# Minibinder variants against a DUF6508 domain-containing protein

The target is a DUF6508 domain-containing protein from Methanomicrobiaceae.

Target sequence: MHRESEIPTPENFEAVLAYRGQLDGAAILKGYEEEIRETGTCPPVNEFIRMLYDNNWLINTRWQGWADETTGYFEKPSLLCVAETETIRRILTVHVRIDRMMPGEIADIIKKGYMLSIVNRIEEIYDI

Starting binder sequence: SLRETLDAVRIEKEEHQPAYRYSKARMEIDNDTDGVKQQKLRDVGARIDYLAAAQQALELALGV

All structures here are modeled, so every effect on binding is a prediction rather than a measurement.

## 1. Asp30

Alanine in place of the binder's Asp30 scores below the starting sequence. Aspartate forms a salt bridge with target Lys112, despite the like-charged Asp108 nearby. The variant cannot be placed reliably on the target, so the missing charge is only a possible cause.

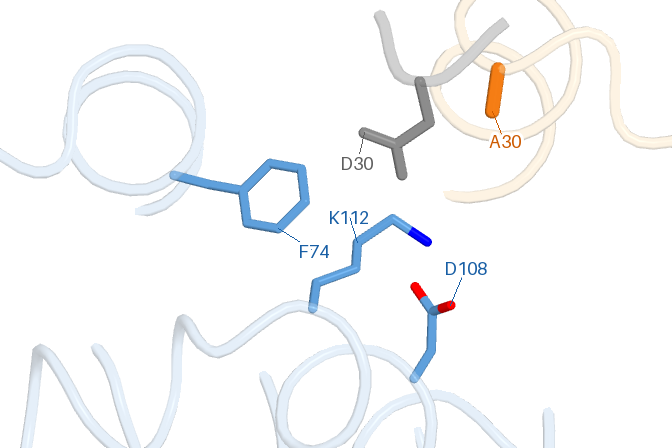
Alanine (orange) in place of Asp30 (gray), with target Phe74, Asp108 and Lys112 in blue. Throughout, dashed lines are the polar contacts of just the one model drawn; the discussion ignores those that don't recur across predictions.

## 2. Lys40

Glutamine in place of Lys40 leaves predicted affinity about the same. Lysine rests against target Met102 and hydrogen-bonds to the Pro103 backbone. Glutamine only grazes both, suggesting these contacts contribute little.

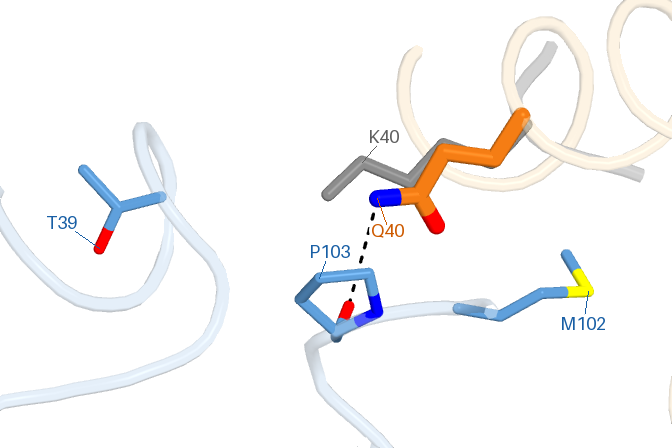
Glutamine in place of Lys40, with target Met102 and Pro103.

## 3. Ser23 and Lys40

Glutamine in place of Ser23 and methionine in place of Lys40 together score level with the parent sequence. Both positions still touch target Met102. Gln23 adds contact with target Ile98 and a hydrogen bond to Glu105, while Met40 loses the bond to target Pro103.

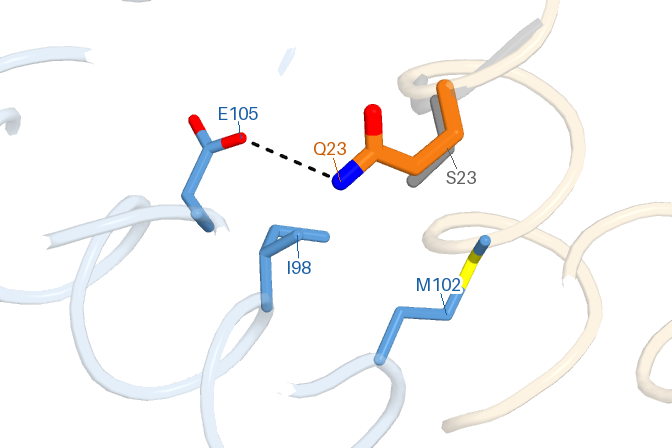
Glutamine in place of Ser23, with target Ile98, Met102 and Glu105.

## 4. Tyr22

With valine in place of Tyr22, predicted affinity is far higher, and this variant becomes the parent sequence. Valine gives up a hydrogen bond to target Glu105, keeps Ile98 and adds Ala67. Binder Arg21 gains a salt bridge to target Asp68, and binder Ile29 reaches target Phe74, though some packing elsewhere is lost. A compact nonpolar side chain may let the first helix settle better on this hydrophobic patch.

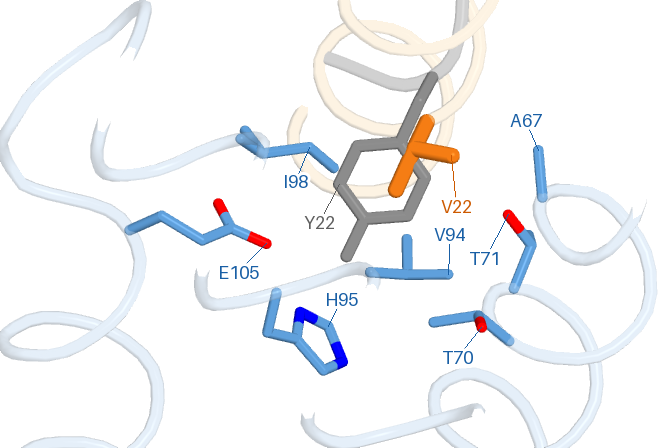
Valine in place of Tyr22, with target Ala67, Ile98 and Glu105.

## 5. Glu15 and Arg26

Asparagine in place of Glu15 with serine in place of Arg26 is computed to be strongly unfavorable. Glu15 pairs with target Arg97, and Arg26 with target Glu105 and Asp108. Neutral side chains cannot keep these salt bridges, but no dependable complex emerges and neither replacement can be blamed alone.

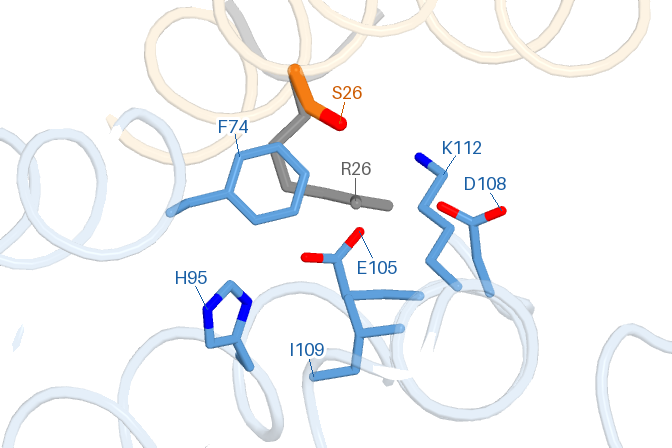
Serine in place of Arg26, with target Phe74, Glu105 and Asp108.

## 6. Asp30

Methionine in place of Asp30 scores far below the parent sequence. It still lies against target Phe74 and Lys112 but loses the salt bridge to the latter, and binder Glu14 loses its bridge to target Arg62. Taken with the alanine variant, this suggests that position 30 needs its negative charge.

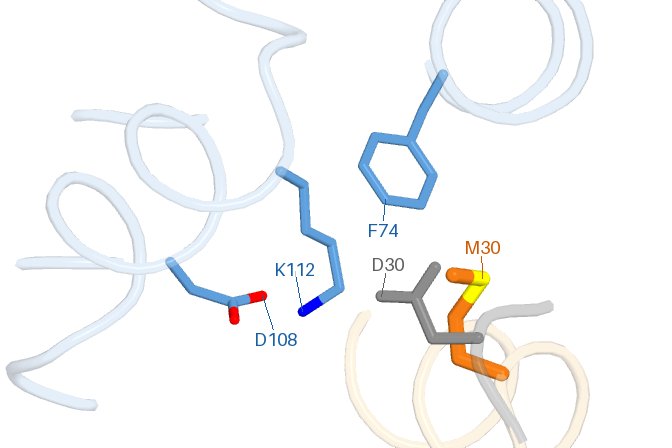
Methionine in place of Asp30, with target Phe74, Asp108 and Lys112.

## 7. Lys37

Histidine in place of Lys37 is computed to be neutral. From the second helix, lysine pairs with target Asp108 but also approaches the positive Lys112. Histidine makes no lasting contact, perhaps shedding attraction and repulsion in similar measure.

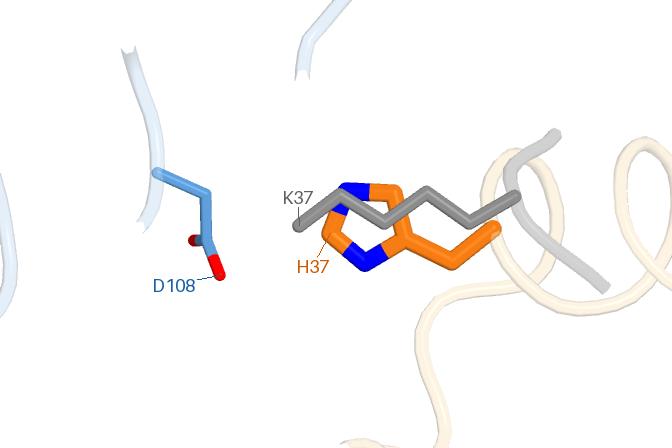
Histidine in place of Lys37, with target Asp108.

## 8. Ser23 and Ile29

With tryptophan in place of Ser23 and arginine in place of Ile29, predicted affinity is lower. Trp23 extends beyond target Met102 to Gly104 and Glu105, while Arg29 keeps target Phe74 but loses Glu75. Binder Val22, Arg26 and Asp30 all lose some packing, so the larger side chains may disturb their neighbors' fit.

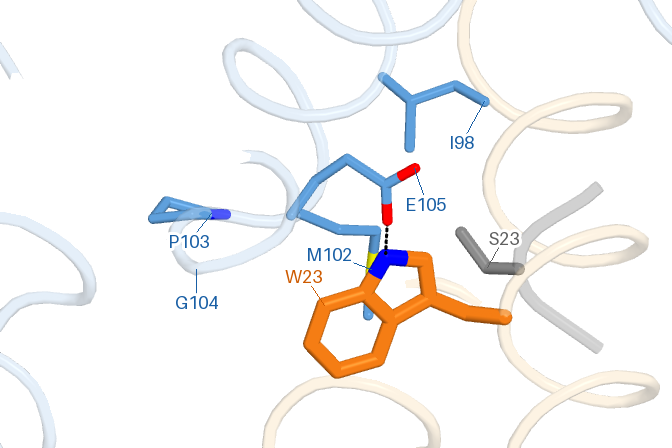
Tryptophan in place of Ser23, with target Met102, Gly104 and Glu105.

## 9. Ala19

Tyrosine in place of Ala19 is computed to be unfavorable. The ring presses against target Ile98, Met101 and Met102, which alanine hardly reaches. However, binder Ser23 loses target Met102 and binder Lys37 loses target Asp108, suggesting that tyrosine is too bulky here.

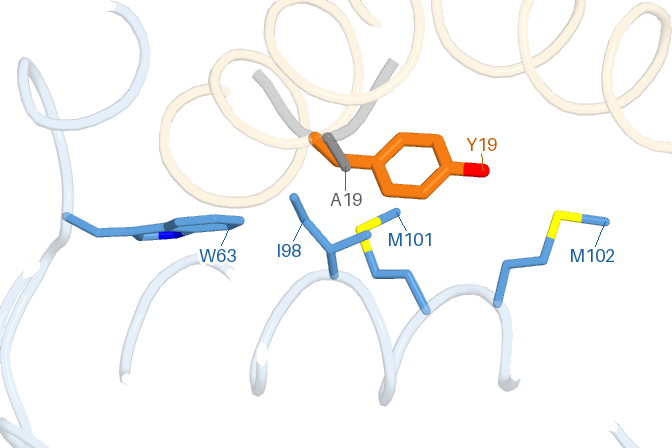
Tyrosine in place of Ala19, with target Ile98, Met101 and Met102.

## 10. Glu15

Glutamine in place of Glu15 scores on a par with the parent sequence. Similar in shape but uncharged, it trades the salt bridge with target Arg97 for contact with Met101, so that bridge appears replaceable.

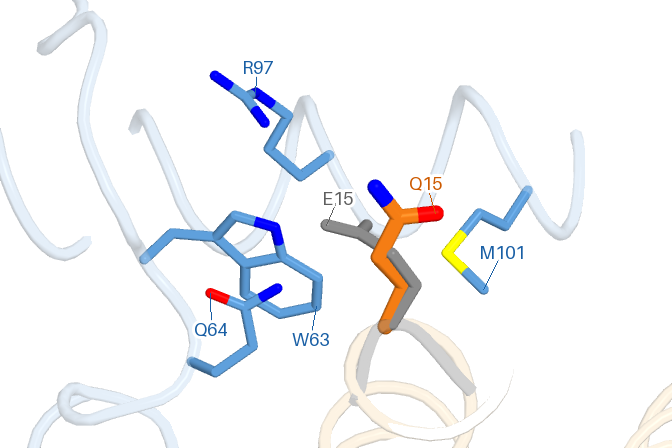
Glutamine in place of Glu15, with target Arg97 and Met101.

## 11. Glu15

With tryptophan in place of Glu15, predicted affinity is essentially unchanged. The salt bridge gives way to ring contacts with target Trp63, Arg97 and Met101. The site seems to accommodate bulk, with packing perhaps offsetting the lost charge.

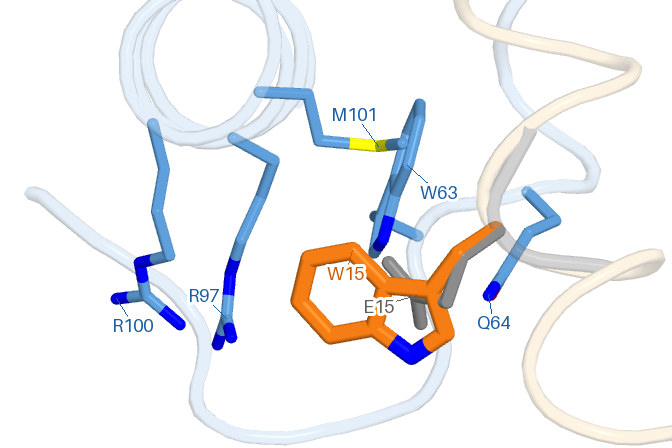
Tryptophan in place of Glu15, with target Trp63, Arg97 and Met101.

## 12. Glu14

Threonine in place of Glu14 scores about the same as the parent sequence. It loses the salt bridge to Arg62 in a target loop and only brushes Gln64. That bridge alone appears dispensable.

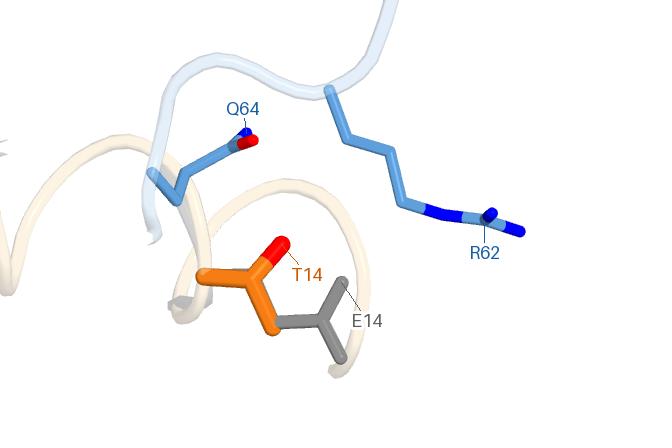
Threonine in place of Glu14, with target Arg62 and Gln64.

## 13. Pro18 and Arg21

Tyrosine in place of Pro18 with asparagine in place of Arg21 scores below the parent sequence. Proline touches target Trp63 and Gln64; tyrosine keeps Trp63, reaches Ile98, and hydrogen-bonds to Thr71 and the Ala67 backbone. Asn21 loses the bridge to target Asp68. The binder shifts and its Val22 leaves target Ala67 and Ile98, so the ring may be competing for valine's patch.

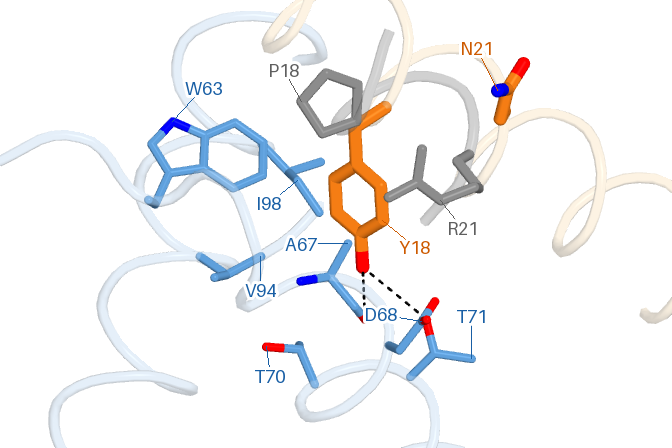
Tyrosine in place of Pro18 and asparagine in place of Arg21, with target Trp63, Ala67, Asp68 and Thr71.

## 14. Glu14 and Asp32

With leucine in place of Glu14 and tyrosine in place of Asp32, predicted affinity is far lower. Glu14 pairs with target Arg62, while Asp32, in the binder's loop, scarcely meets target Lys112. The variant has no trustworthy modeled placement, and since threonine is tolerated at position 14, these contacts do not explain the drop.

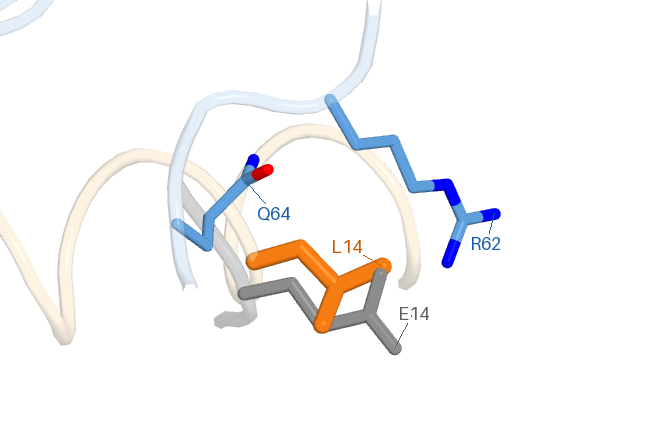
Leucine in place of Glu14, with target Arg62 and Gln64.

## 15. Ala19 and Lys40

Leucine in place of Ala19 with glutamine in place of Lys40 is computed to be favorable, and both enter the parent sequence. Leucine nestles against target Trp63, Arg97, Ile98 and Met101, where alanine makes little contact. Gln40 meets target Met102 and bonds to the Pro103 backbone, while binder Glu15 loses its salt bridge. Glutamine alone is neutral in the starting sequence, so leucine is the likelier contributor, perhaps fitting where the larger, rigid tyrosine ring does not.

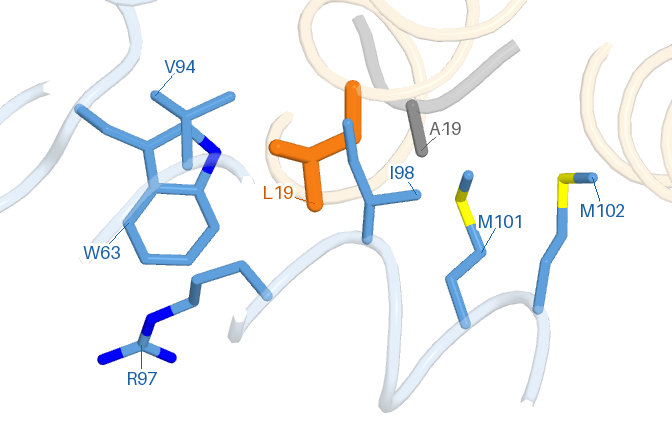
Leucine in place of Ala19, with target Trp63, Arg97, Ile98 and Met101.

## 16. Glu14 and Leu41

Serine in place of Glu14 with glycine in place of Leu41 scores far below the parent sequence. Glu14 engages target Arg62 and Gln64, and Leu41 leans on target Met102. Glycine may weaken the second helix as well as remove packing, but the variant's position on the target is uncertain and the replacements cannot be separated.

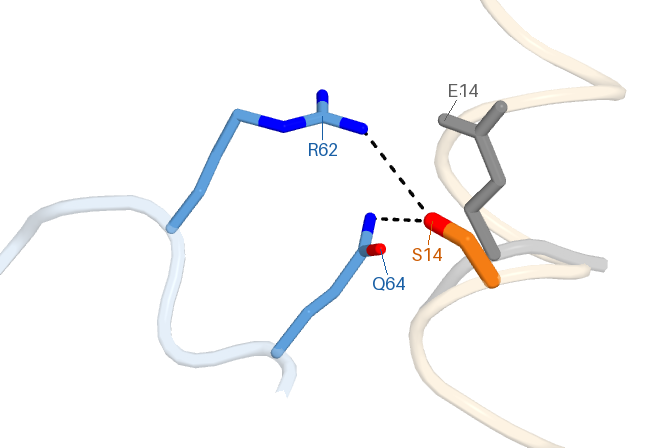
Serine in place of Glu14, with target Arg62 and Gln64.

## 17. Pro18 and Arg26

Alanine in place of Pro18 and lysine in place of Arg26 give higher predicted affinity, and both are carried forward. Ala18 keeps target Trp63 and Gln64. Lys26 keeps target Phe74 and the bridges to Glu105 and Asp108, adding packing against Glu105. Binder Glu15 regains its bridge to target Arg97 and hydrogen-bonds to Trp63. Alanine may suit the helix better than proline, though either replacement could be responsible.

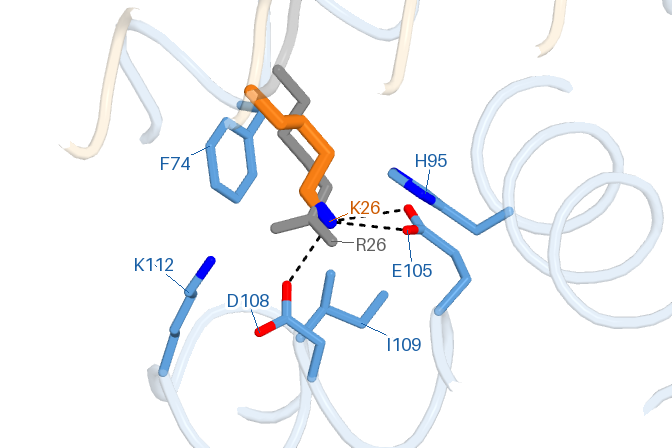
Lysine in place of Arg26, with target Phe74, Glu105 and Asp108.

## 18. Glu15 and Ser23

Lysine in place of Glu15 with threonine in place of Ser23 is computed to be strongly unfavorable. Lys15 still touches target Trp63 and Met101 but loses the Trp63 hydrogen bond and Arg97 salt bridge. Thr23 makes firmer contact with target Met102. Since uncharged residues are tolerated at position 15 in an earlier parent sequence, repulsion from target Arg97 is plausible, though threonine may contribute.

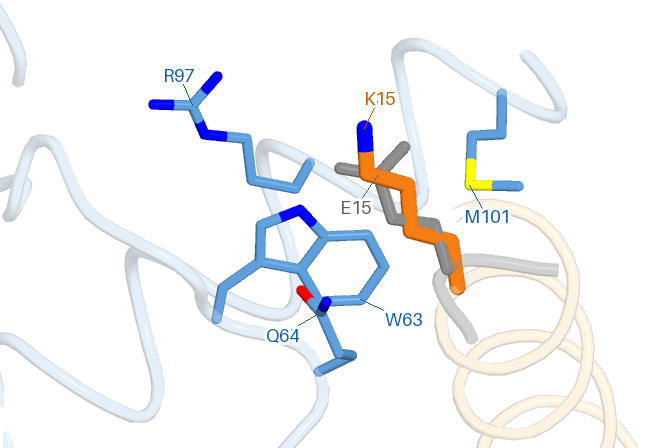
Lysine in place of Glu15, with target Trp63, Arg97 and Met101.

## 19. Ile11 and Arg21

Leucine in place of Ile11 and valine in place of Arg21 leave predicted affinity about level. Position 11 still only skims target Gln64. Val21 exchanges the bridge to target Asp68 for nonpolar contact with Ala67, apparently an even trade.

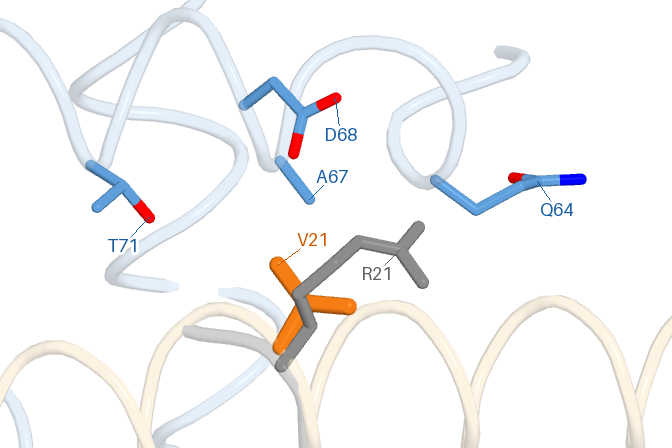
Valine in place of Arg21, with target Ala67 and Asp68.

## What the predictions favor

Variant 17 is the best overall, scoring far above the start with a confidently modeled interface. It carries Ala18, Leu19, Val22, Lys26 and Gln40.

Final binder sequence: SLRETLDAVRIEKEEHQALYRVSKAKMEIDNDTDGVKQQQLRDVGARIDYLAAAQQALELALGV

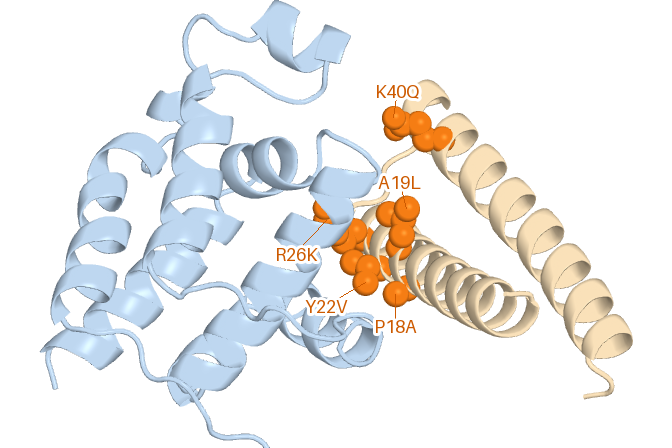
The final complex, with the target pale blue, the binder pale orange and side chains that differ from the start as orange spheres.

The predictions favor an interface carried by the binder's first helix, with a nonpolar center of moderate size. Valine at 22, against target Ala67 and Ile98, has the clearest support. Leucine at 19, against target Ile98, Met101 and Met102, and alanine at 18, beside target Trp63, are supported only by paired replacements. Further along, they favor complementary charges: a positive residue at 26 for target Glu105 and Asp108, and aspartate at 30 for target Lys112. Binder positions 14, 15, 21, 37 and 40 tolerate some uncharged alternatives.

The predictions disfavor tyrosine at 19 or 22 and loss of the charge at 30. Less certainly, they argue against large rings at 18, 23 or 32, lysine at 15, serine at 26, arginine at 29 and glycine at 41. Added contacts seem to help only when the rest of the helix stays well seated.